# Designing a minibinder for a Rhizobacter type III secretion protein

A phenylalanine, surrounded by leucines and isoleucines, marks this largely helical site on a type III secretion protein (HrpB1_HrpK) from an unclassified Rhizobacter. The binder is a three-helix miniprotein of 88 residues. Nothing here is measured: structures and outcomes alike are computed predictions.

Target, possibly a single domain: MSPHTKDDIAQLVEEMTAAIVRQELGRAEALWFQLRDLSNVAPSALAIGAFIPILRNEPRDALHFLNTLPDDCCPDLKALCTYLLGDPIWHLEASTLADSDDPLMRSAMRHLLETSSVAS

Starting binder: MAKKKKKKKKASAVRFALKSQLKKGLVQLMALMDQLEKTDLGGVGKPMVFMMIRLYYGLLRLVEDEDDEEIAEEYEEFVEEFMEEVEE

Predicted structure:
């Protein structure tokens, strides 16, 4: 039972990611709904679906979704959403994460801070 | 030792199949970086790819119940190479 569920989750995530990469956002969303309907899905796997509304230029919807997740697994994605919304709190959020122990989170946040002129 | 070896072989075969599926996604994410750099999402294509890769490696770790050392090593190696390109 558990191995089939993990295999189903990995397959859906891989297919959803491929659809996101091709910017086939309707298909990516359909796959994300299938993923969401499965039990015991890790919050980080569900959080990948936040890129769908982000790529549709709907960062408020993405942020609302991320705030429903049980763990704060993706504060960097939340900061990205507040940045795209033009909410000035994004700068505090990104500055905090720019010292993260995770090198990709750190680099992503420092890039946002360097790119801040786009938000104006 | 025999119990660990048998459990590792069975878990290793399942892990290999799931790891292979997720690695296909990672290759596609790396190819996406060039596309996202061309989109006008306020110049956030690179940060988005960084975040997707971080979450994808997080998922790879969740697939590995007790043996995520290999995934952690792959993540560190990838990040070292990737950070060299980013810092240029």
């Amino acid at each position: 039972m558990s191995p089939h569920t993990k295999d189903d989750i990995a397959q859906l995530v891989e297919e959803m990611t491929a659809a996101i990469v091709r910017q086939e956002l309707g298909r990516a969303e359909a796959l994300w709904f299938q993923l969401r309907d499965l039990s015991n899905v890790a919050p980080s796997a569900l959080a990948i679906g936040a890129f769908i509304p982000i790529l549709r230029n709907e960062p408020r919807d993405a942020l609302h979704f991320l705030n429903t997740l049980p763990d704060d697994c993706c504060p960097d994605l939340k900061a990205l959403c507040t940045y795209l919304l033009g909410d000035p709190i994004w700068h505090l959020e990104a500055s905090t994460l720019a010292d993260s122990d995770d090198p990709l989170m750190r680099s992503a946040m420092r890039h946002l801070l360097e790119t801040s002129s786009v938000a104006s | 030792m025999a119990k660990k070896k048998k459990k590792k072989k069975k878990a290793s075969a399942v892990r290999f199949a799931l790891k292979s599926q997720l690695k296909k996604g990672l290759v596609q994410l790396m190819a996406l970086m060039d596309q996202l750099e061309k989109t006008d999402l306020g110049g956030v294509g690179k940060p988005m790819v960084f975040m997707m890769i971080r979450l994808y490696y997080g998922l790879l770790r969740l697939v590995e119940d007790e043996d995520d050392e290999e995934i952690a090593e792959e993540y560190e190696e990838f990040v070292e190479e990737f950070m060299e390109e980013v810092e240029e």

Each trial changes the parent, the best design so far, which is replaced only where stated. All changes are in the binder.

## M48F+F50M+R54L

Problem: Compared with the parent, does M48F+F50M+R54L improve predicted binding?

Solution: No, predicted binding declines sharply, and the variant cannot be placed reliably. In the parent's second helix, M48 meets target F51, F50 meets target L104, and R54 bonds to target D76 and the C73 backbone. Leucine can replace neither of those polar links, a plausible cost, though any of the changes could contribute.

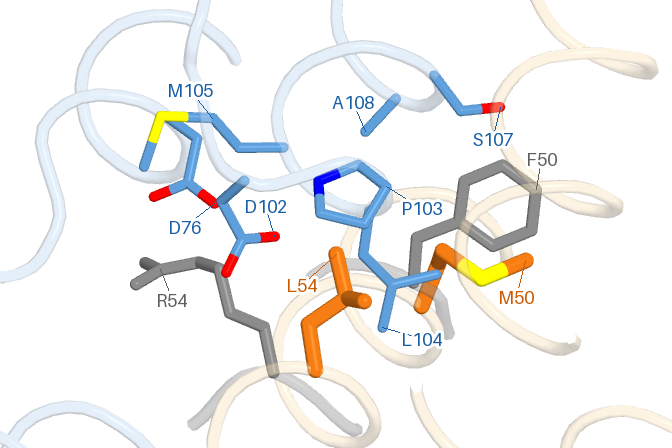
R54L and F50M on the parent's pose near target D76 and L104, with old side chains gray, new ones orange and target residues blue. Each close-up shows one of several predicted models, with close polar atoms joined by dashes; the text counts only contacts that most of the models share.

## Q28E+M51I+Y56I+V63E

Problem: If I introduce Q28E+M51I+Y56I+V63E, does predicted binding go down?

Solution: No, it goes up, and this becomes the parent. In the first helix, E28 trades packing on target A18 and V21 for a salt bridge with R22. Binder I51 adds target F51 to its contacts with D76, L77, L80 and A108. Position 56 moves from target V13 to T17, while loop residue E63 has no lasting contact. Charge pairing and hydrophobic fit may both help, but the whole pose also shifts.

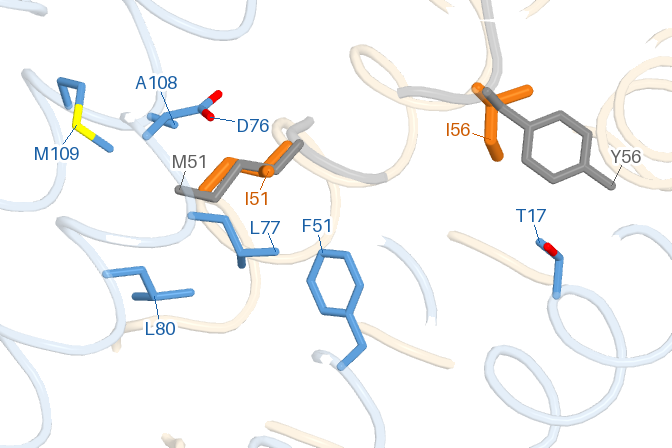
M51I and Y56I with target T17, F51, L77 and L80.

## D40T

Problem: Does D40T improve predicted affinity?

Solution: No, predicted affinity is steady. This loop aspartate only grazes target N57, and threonine loses even that, so little seems at stake.

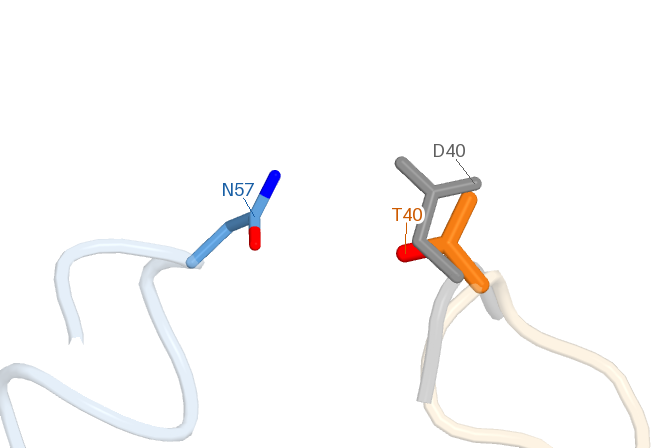
D40T beside target N57.

## K3H+A11G+A13E+V14A

Problem: Is K3H+A11G+A13E+V14A predicted to bind better than the parent?

Solution: No, it is on a par. Of these first-helix positions, only V14 holds a target contact, with A10. The smaller alanine gives it up, suggesting that it is dispensable.

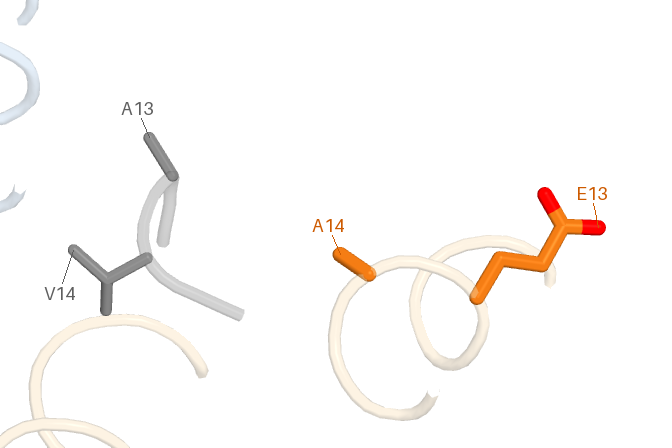
V14A and A13E, with the old binder laid onto the new pose and no target residue near enough to draw.

## L59V+E87N

Problem: With L59V+E87N, does predicted binding fall?

Solution: No, it holds steady. Valine is shorter than leucine but still reaches target S44 and A45. Position 87, in the third helix, has no persistent contact either way.

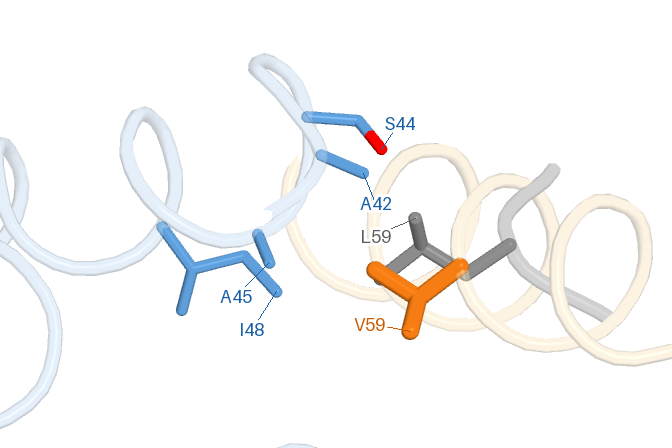
L59V near target S44 and A45.

## M1F+Q21E+K24D+I53G

Problem: Does M1F+Q21E+K24D+I53G raise predicted affinity?

Solution: No, it stays level. Positions 1, 21 and 24 have little or no target contact. Glycine at 53 nearly loses target L104, but binder F78 now reaches that leucine and may compensate.

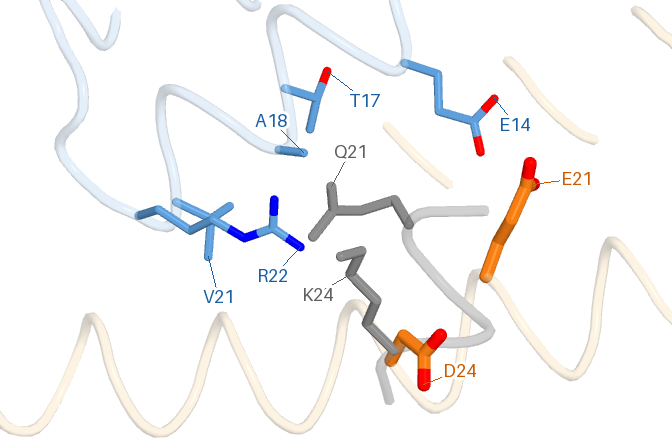
Q21E and K24D near target A18, V21 and R22.

## Q35F

Problem: Does the Q35F version have better predicted binding?

Solution: No, it is comparable. In the first helix, a hydrogen bond to target Q23 gives way to ring packing against the same residue, apparently an even trade.

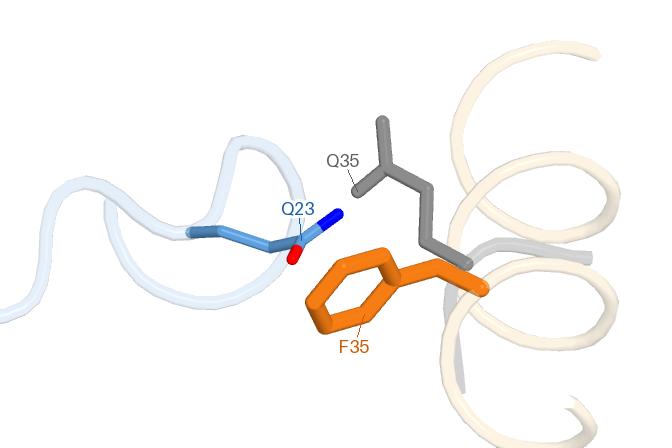
Q35F beside target Q23.

## D34K+I53T+M83I

Problem: If I make D34K+I53T+M83I, does predicted binding weaken?

Solution: No, it strengthens, and these changes are kept. In the third helix, M83 only brushes target L104 and S107, whereas I83 rests on P103 and L104. Binder T53 retains L104, and position 34 stays off the interface. Closer nonpolar packing at 83 is a plausible explanation, though it is not tested alone.

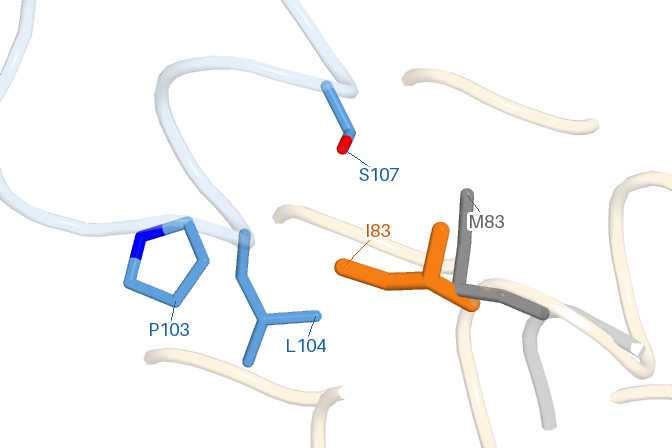
M83I with target P103, L104 and S107.

## M48I+E87N

Problem: Does M48I+E87N improve the predicted affinity for the target?

Solution: Yes, it improves, giving a new parent. Binder I48 keeps target F51 but loses I54 and L55. N87 drops the hydrogen bond to target H111 that E87 makes in this parent, while the binder's G43 backbone switches from target T115 to H111. These contacts do not readily explain the gain.

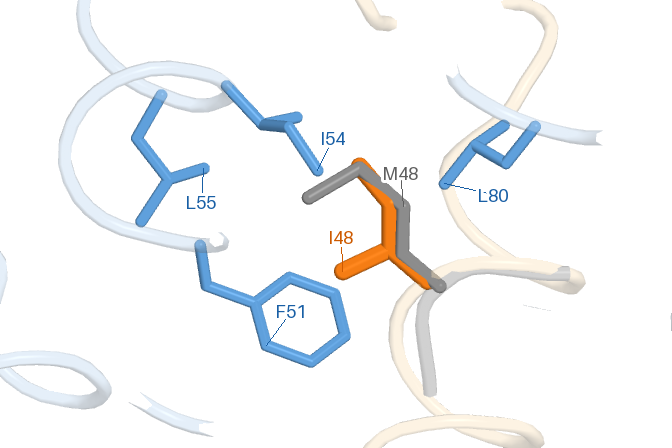
M48I near target F51, I54 and L55.

## L32T

Problem: Against the parent, is binding predicted to improve with L32T?

Solution: No, it declines. First-helix L32 lies against target V21 and Q23, whereas threonine hardly reaches Q23. The smaller, more polar side chain probably covers this edge poorly.

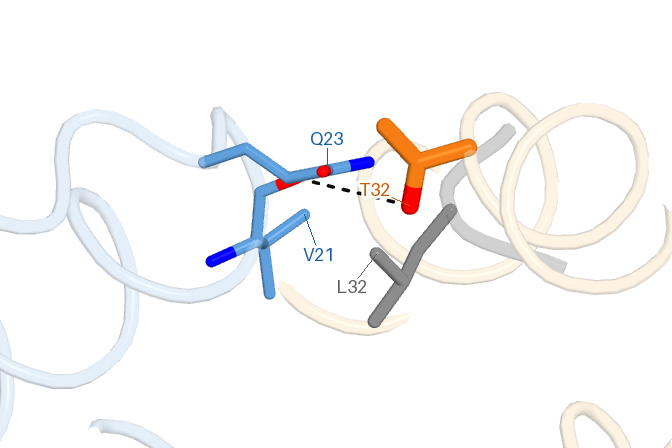
L32T with target V21 and Q23.

## I48K

Problem: If I introduce I48K, does predicted binding drop?

Solution: Yes, steeply, and no reliable pose emerges. The parent's isoleucine sits against target F51. Lysine would bring a charge into this hydrophobic patch, where shedding its water is probably too costly.

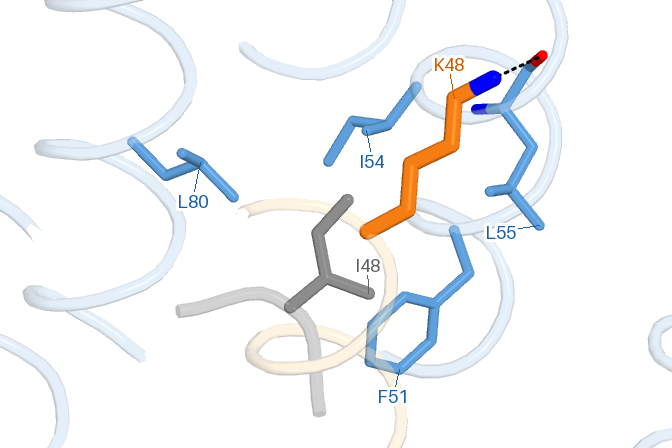
I48K near target F51, L55 and L80.

## E28D+L32V+P47S+I51Y

Problem: Is affinity expected to improve with E28D+L32V+P47S+I51Y?

Solution: No, predicted affinity plunges, leaving the pose uncertain. In the parent, E28 pairs with target R22, L32 covers V21, P47 meets A108, H111 and L112, and I51 nestles by L77 and L80. Shortening one side chain or crowding in a tyrosine could each hurt, and the effects cannot be separated.

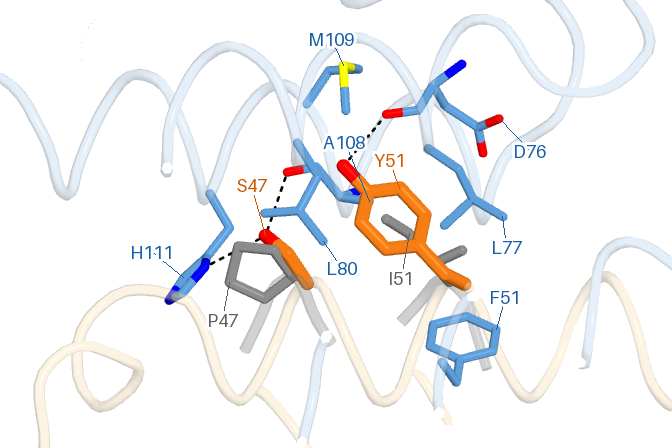
I51Y and P47S near target L77, L80, A108 and H111.

## L32F+V44T+P47D+I83F

Problem: Does L32F+V44T+P47D+I83F have stronger predicted binding than the parent?

Solution: No, it is weaker, and the pose moves. Binder F32 exchanges target V21 for L55. Loop residue T44 loses target L80 and Y83, D47 keeps only L112, and F83 leaves P103 and L104. Polar groups at 44 and 47 may suit this greasy surface badly, but the blame could be shared.

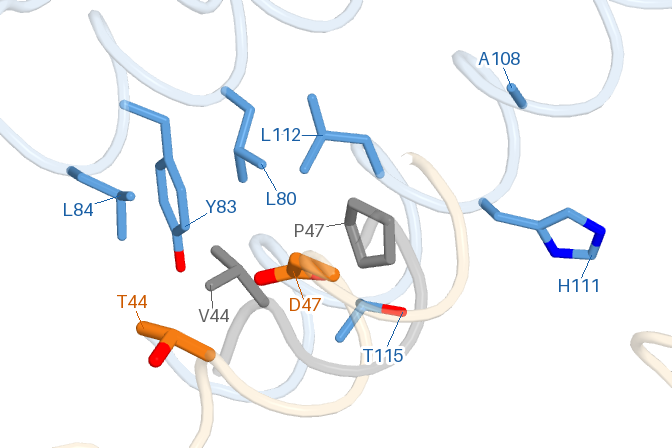
P47D and V44T near target L80, Y83, L84 and L112.

## F50L

Problem: With F50L, does predicted binding go down?

Solution: No, it rises, and the change is carried forward. Leucine gives up target L104, keeps S107 and A108, and adds H111. Binder N87 now hydrogen-bonds to H111, and G43 returns to target T115. The smaller side chain may let the binder settle better along this target helix.

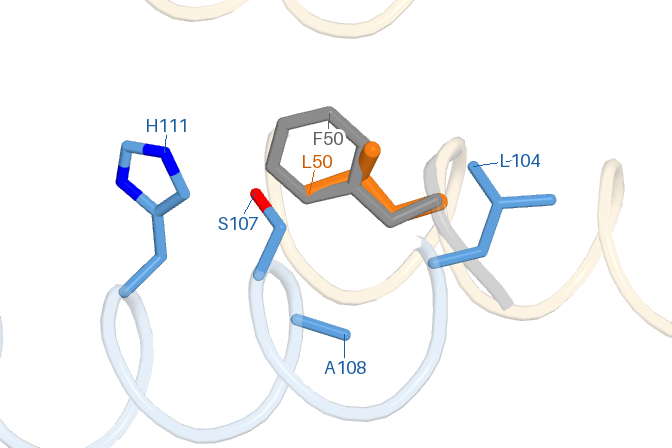
F50L with target L104, S107, A108 and H111.

## M52K

Problem: Does M52K increase predicted affinity?

Solution: No, it drops. Lysine keeps methionine's contact with target F51 and adds T17 and I20. The extra contact probably fails to pay for an unpaired charge in mostly nonpolar surroundings.

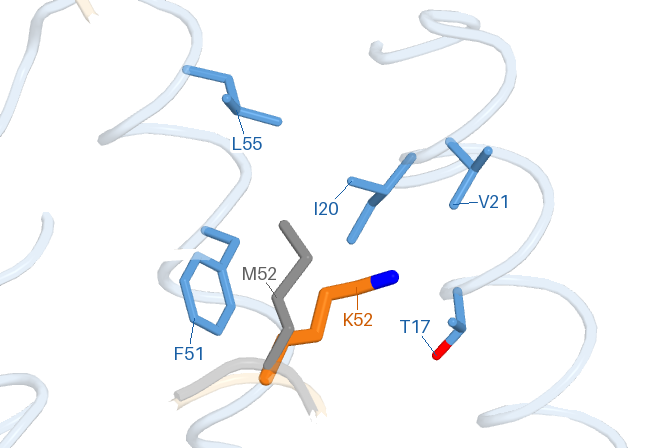
M52K near target T17, I20 and F51.

## K46F+I51M+I83K+V86A

Problem: Is the K46F+I51M+I83K+V86A version predicted to bind better?

Solution: No, predicted binding declines greatly. Binder F46 still meets target H111, while A86 loses a faint contact there. Binder M51 swaps target F51 for M109, and K83 abandons P103 and L104. Losing hydrophobic contacts in both places is a likely cause, though no change is isolated.

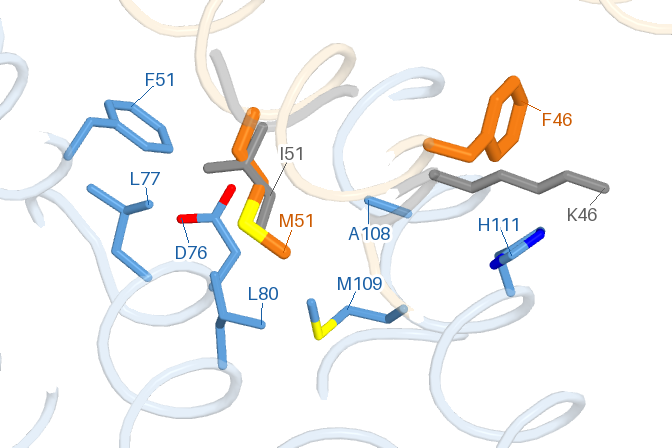
I51M and K46F near target F51, M109 and H111.

## I51F

Problem: If I introduce I51F, does predicted binding suffer?

Solution: Yes, it drops. The ring keeps all of isoleucine's partners and adds target M109, so lost contacts are not the explanation. It may be too bulky for the space by target L77 and L80.

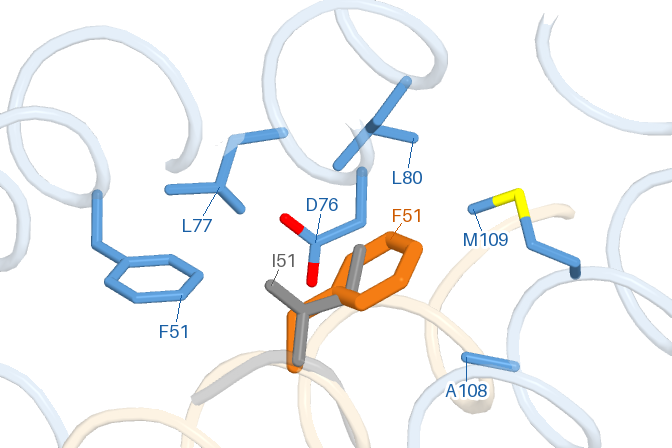
I51F with target F51, L77, L80 and M109.

## S20A+L50F

Problem: Does S20A+L50F improve predicted affinity?

Solution: No, it falls. Binder position 20 is off the interface. F50 regains target L104 but loses H111, and G43 loses its bond to target T115. This mirrors the F50L trial and points to position 50.

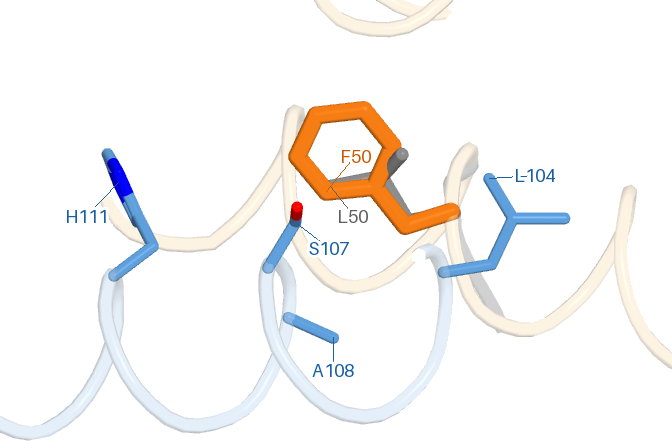
L50F with target L104, S107, A108 and H111.

## N87Y

Problem: Compared with the parent, does N87Y improve predicted binding?

Solution: No, it declines. Tyrosine replaces asparagine's hydrogen bond to target H111 with one to the S107 backbone. The compact amide may fit this edge better.

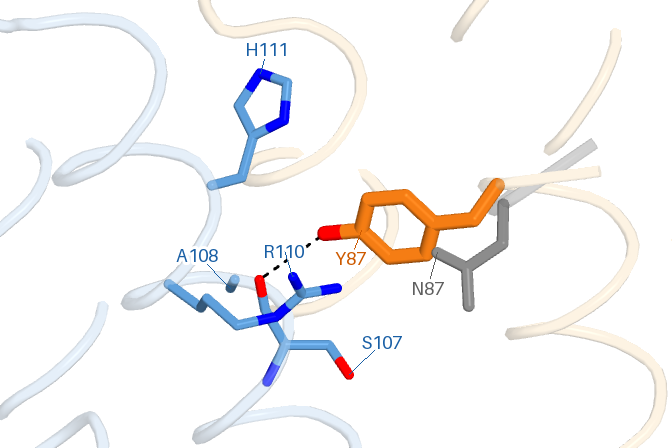
N87Y near target S107 and H111.

## The final design

The best design is the parent formed by F50L, predicted to bind far better than the start. It carries Q28E+D34K+M48I+F50L+M51I+I53T+Y56I+V63E+M83I+E87N.

Final binder: MAKKKKKKKKASAVRFALKSQLKKGLVELMALMKQLEKTDLGGVGKPIVLIMTRLIYGLLRLEEDEDDEEIAEEYEEFVEEFIEEVNE

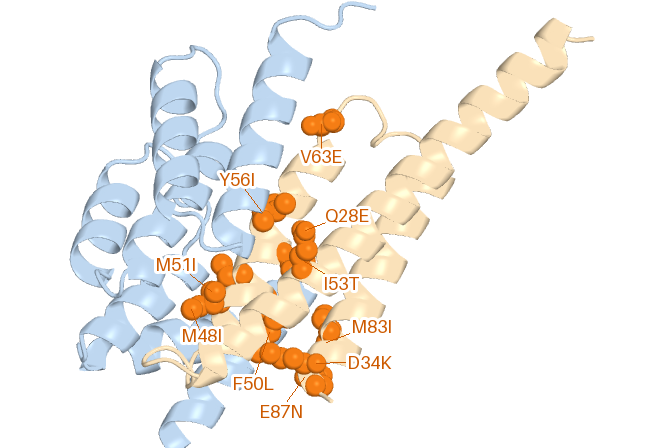
The final complex, with the target pale blue, the binder pale orange and side chains that differ from the start as orange spheres.

## What this target wants

The predictions favor a hydrophobic center built on the binder's second helix: isoleucine at 48 and 51 and methionine at 52 against target F51, and leucine at 50 along target S107, A108 and H111. Around it, they favor nonpolar L32, V44, P47 and I83, although the evidence for the last three comes from combined changes.

Polar links complete the modelled interface: binder R54 with target D76 and the C73 backbone, E28 with R22, and N87 with H111. Only the last is tested alone. Binder positions 35, 40, 53 and 59 and the start of the first helix appear tolerant.

The predictions argue against lysine at 48 or 52, phenylalanine at 50 or 51, threonine at 32 and tyrosine at 87. Side chains of suitable size and polarity fare better here than ones that merely touch more of the target.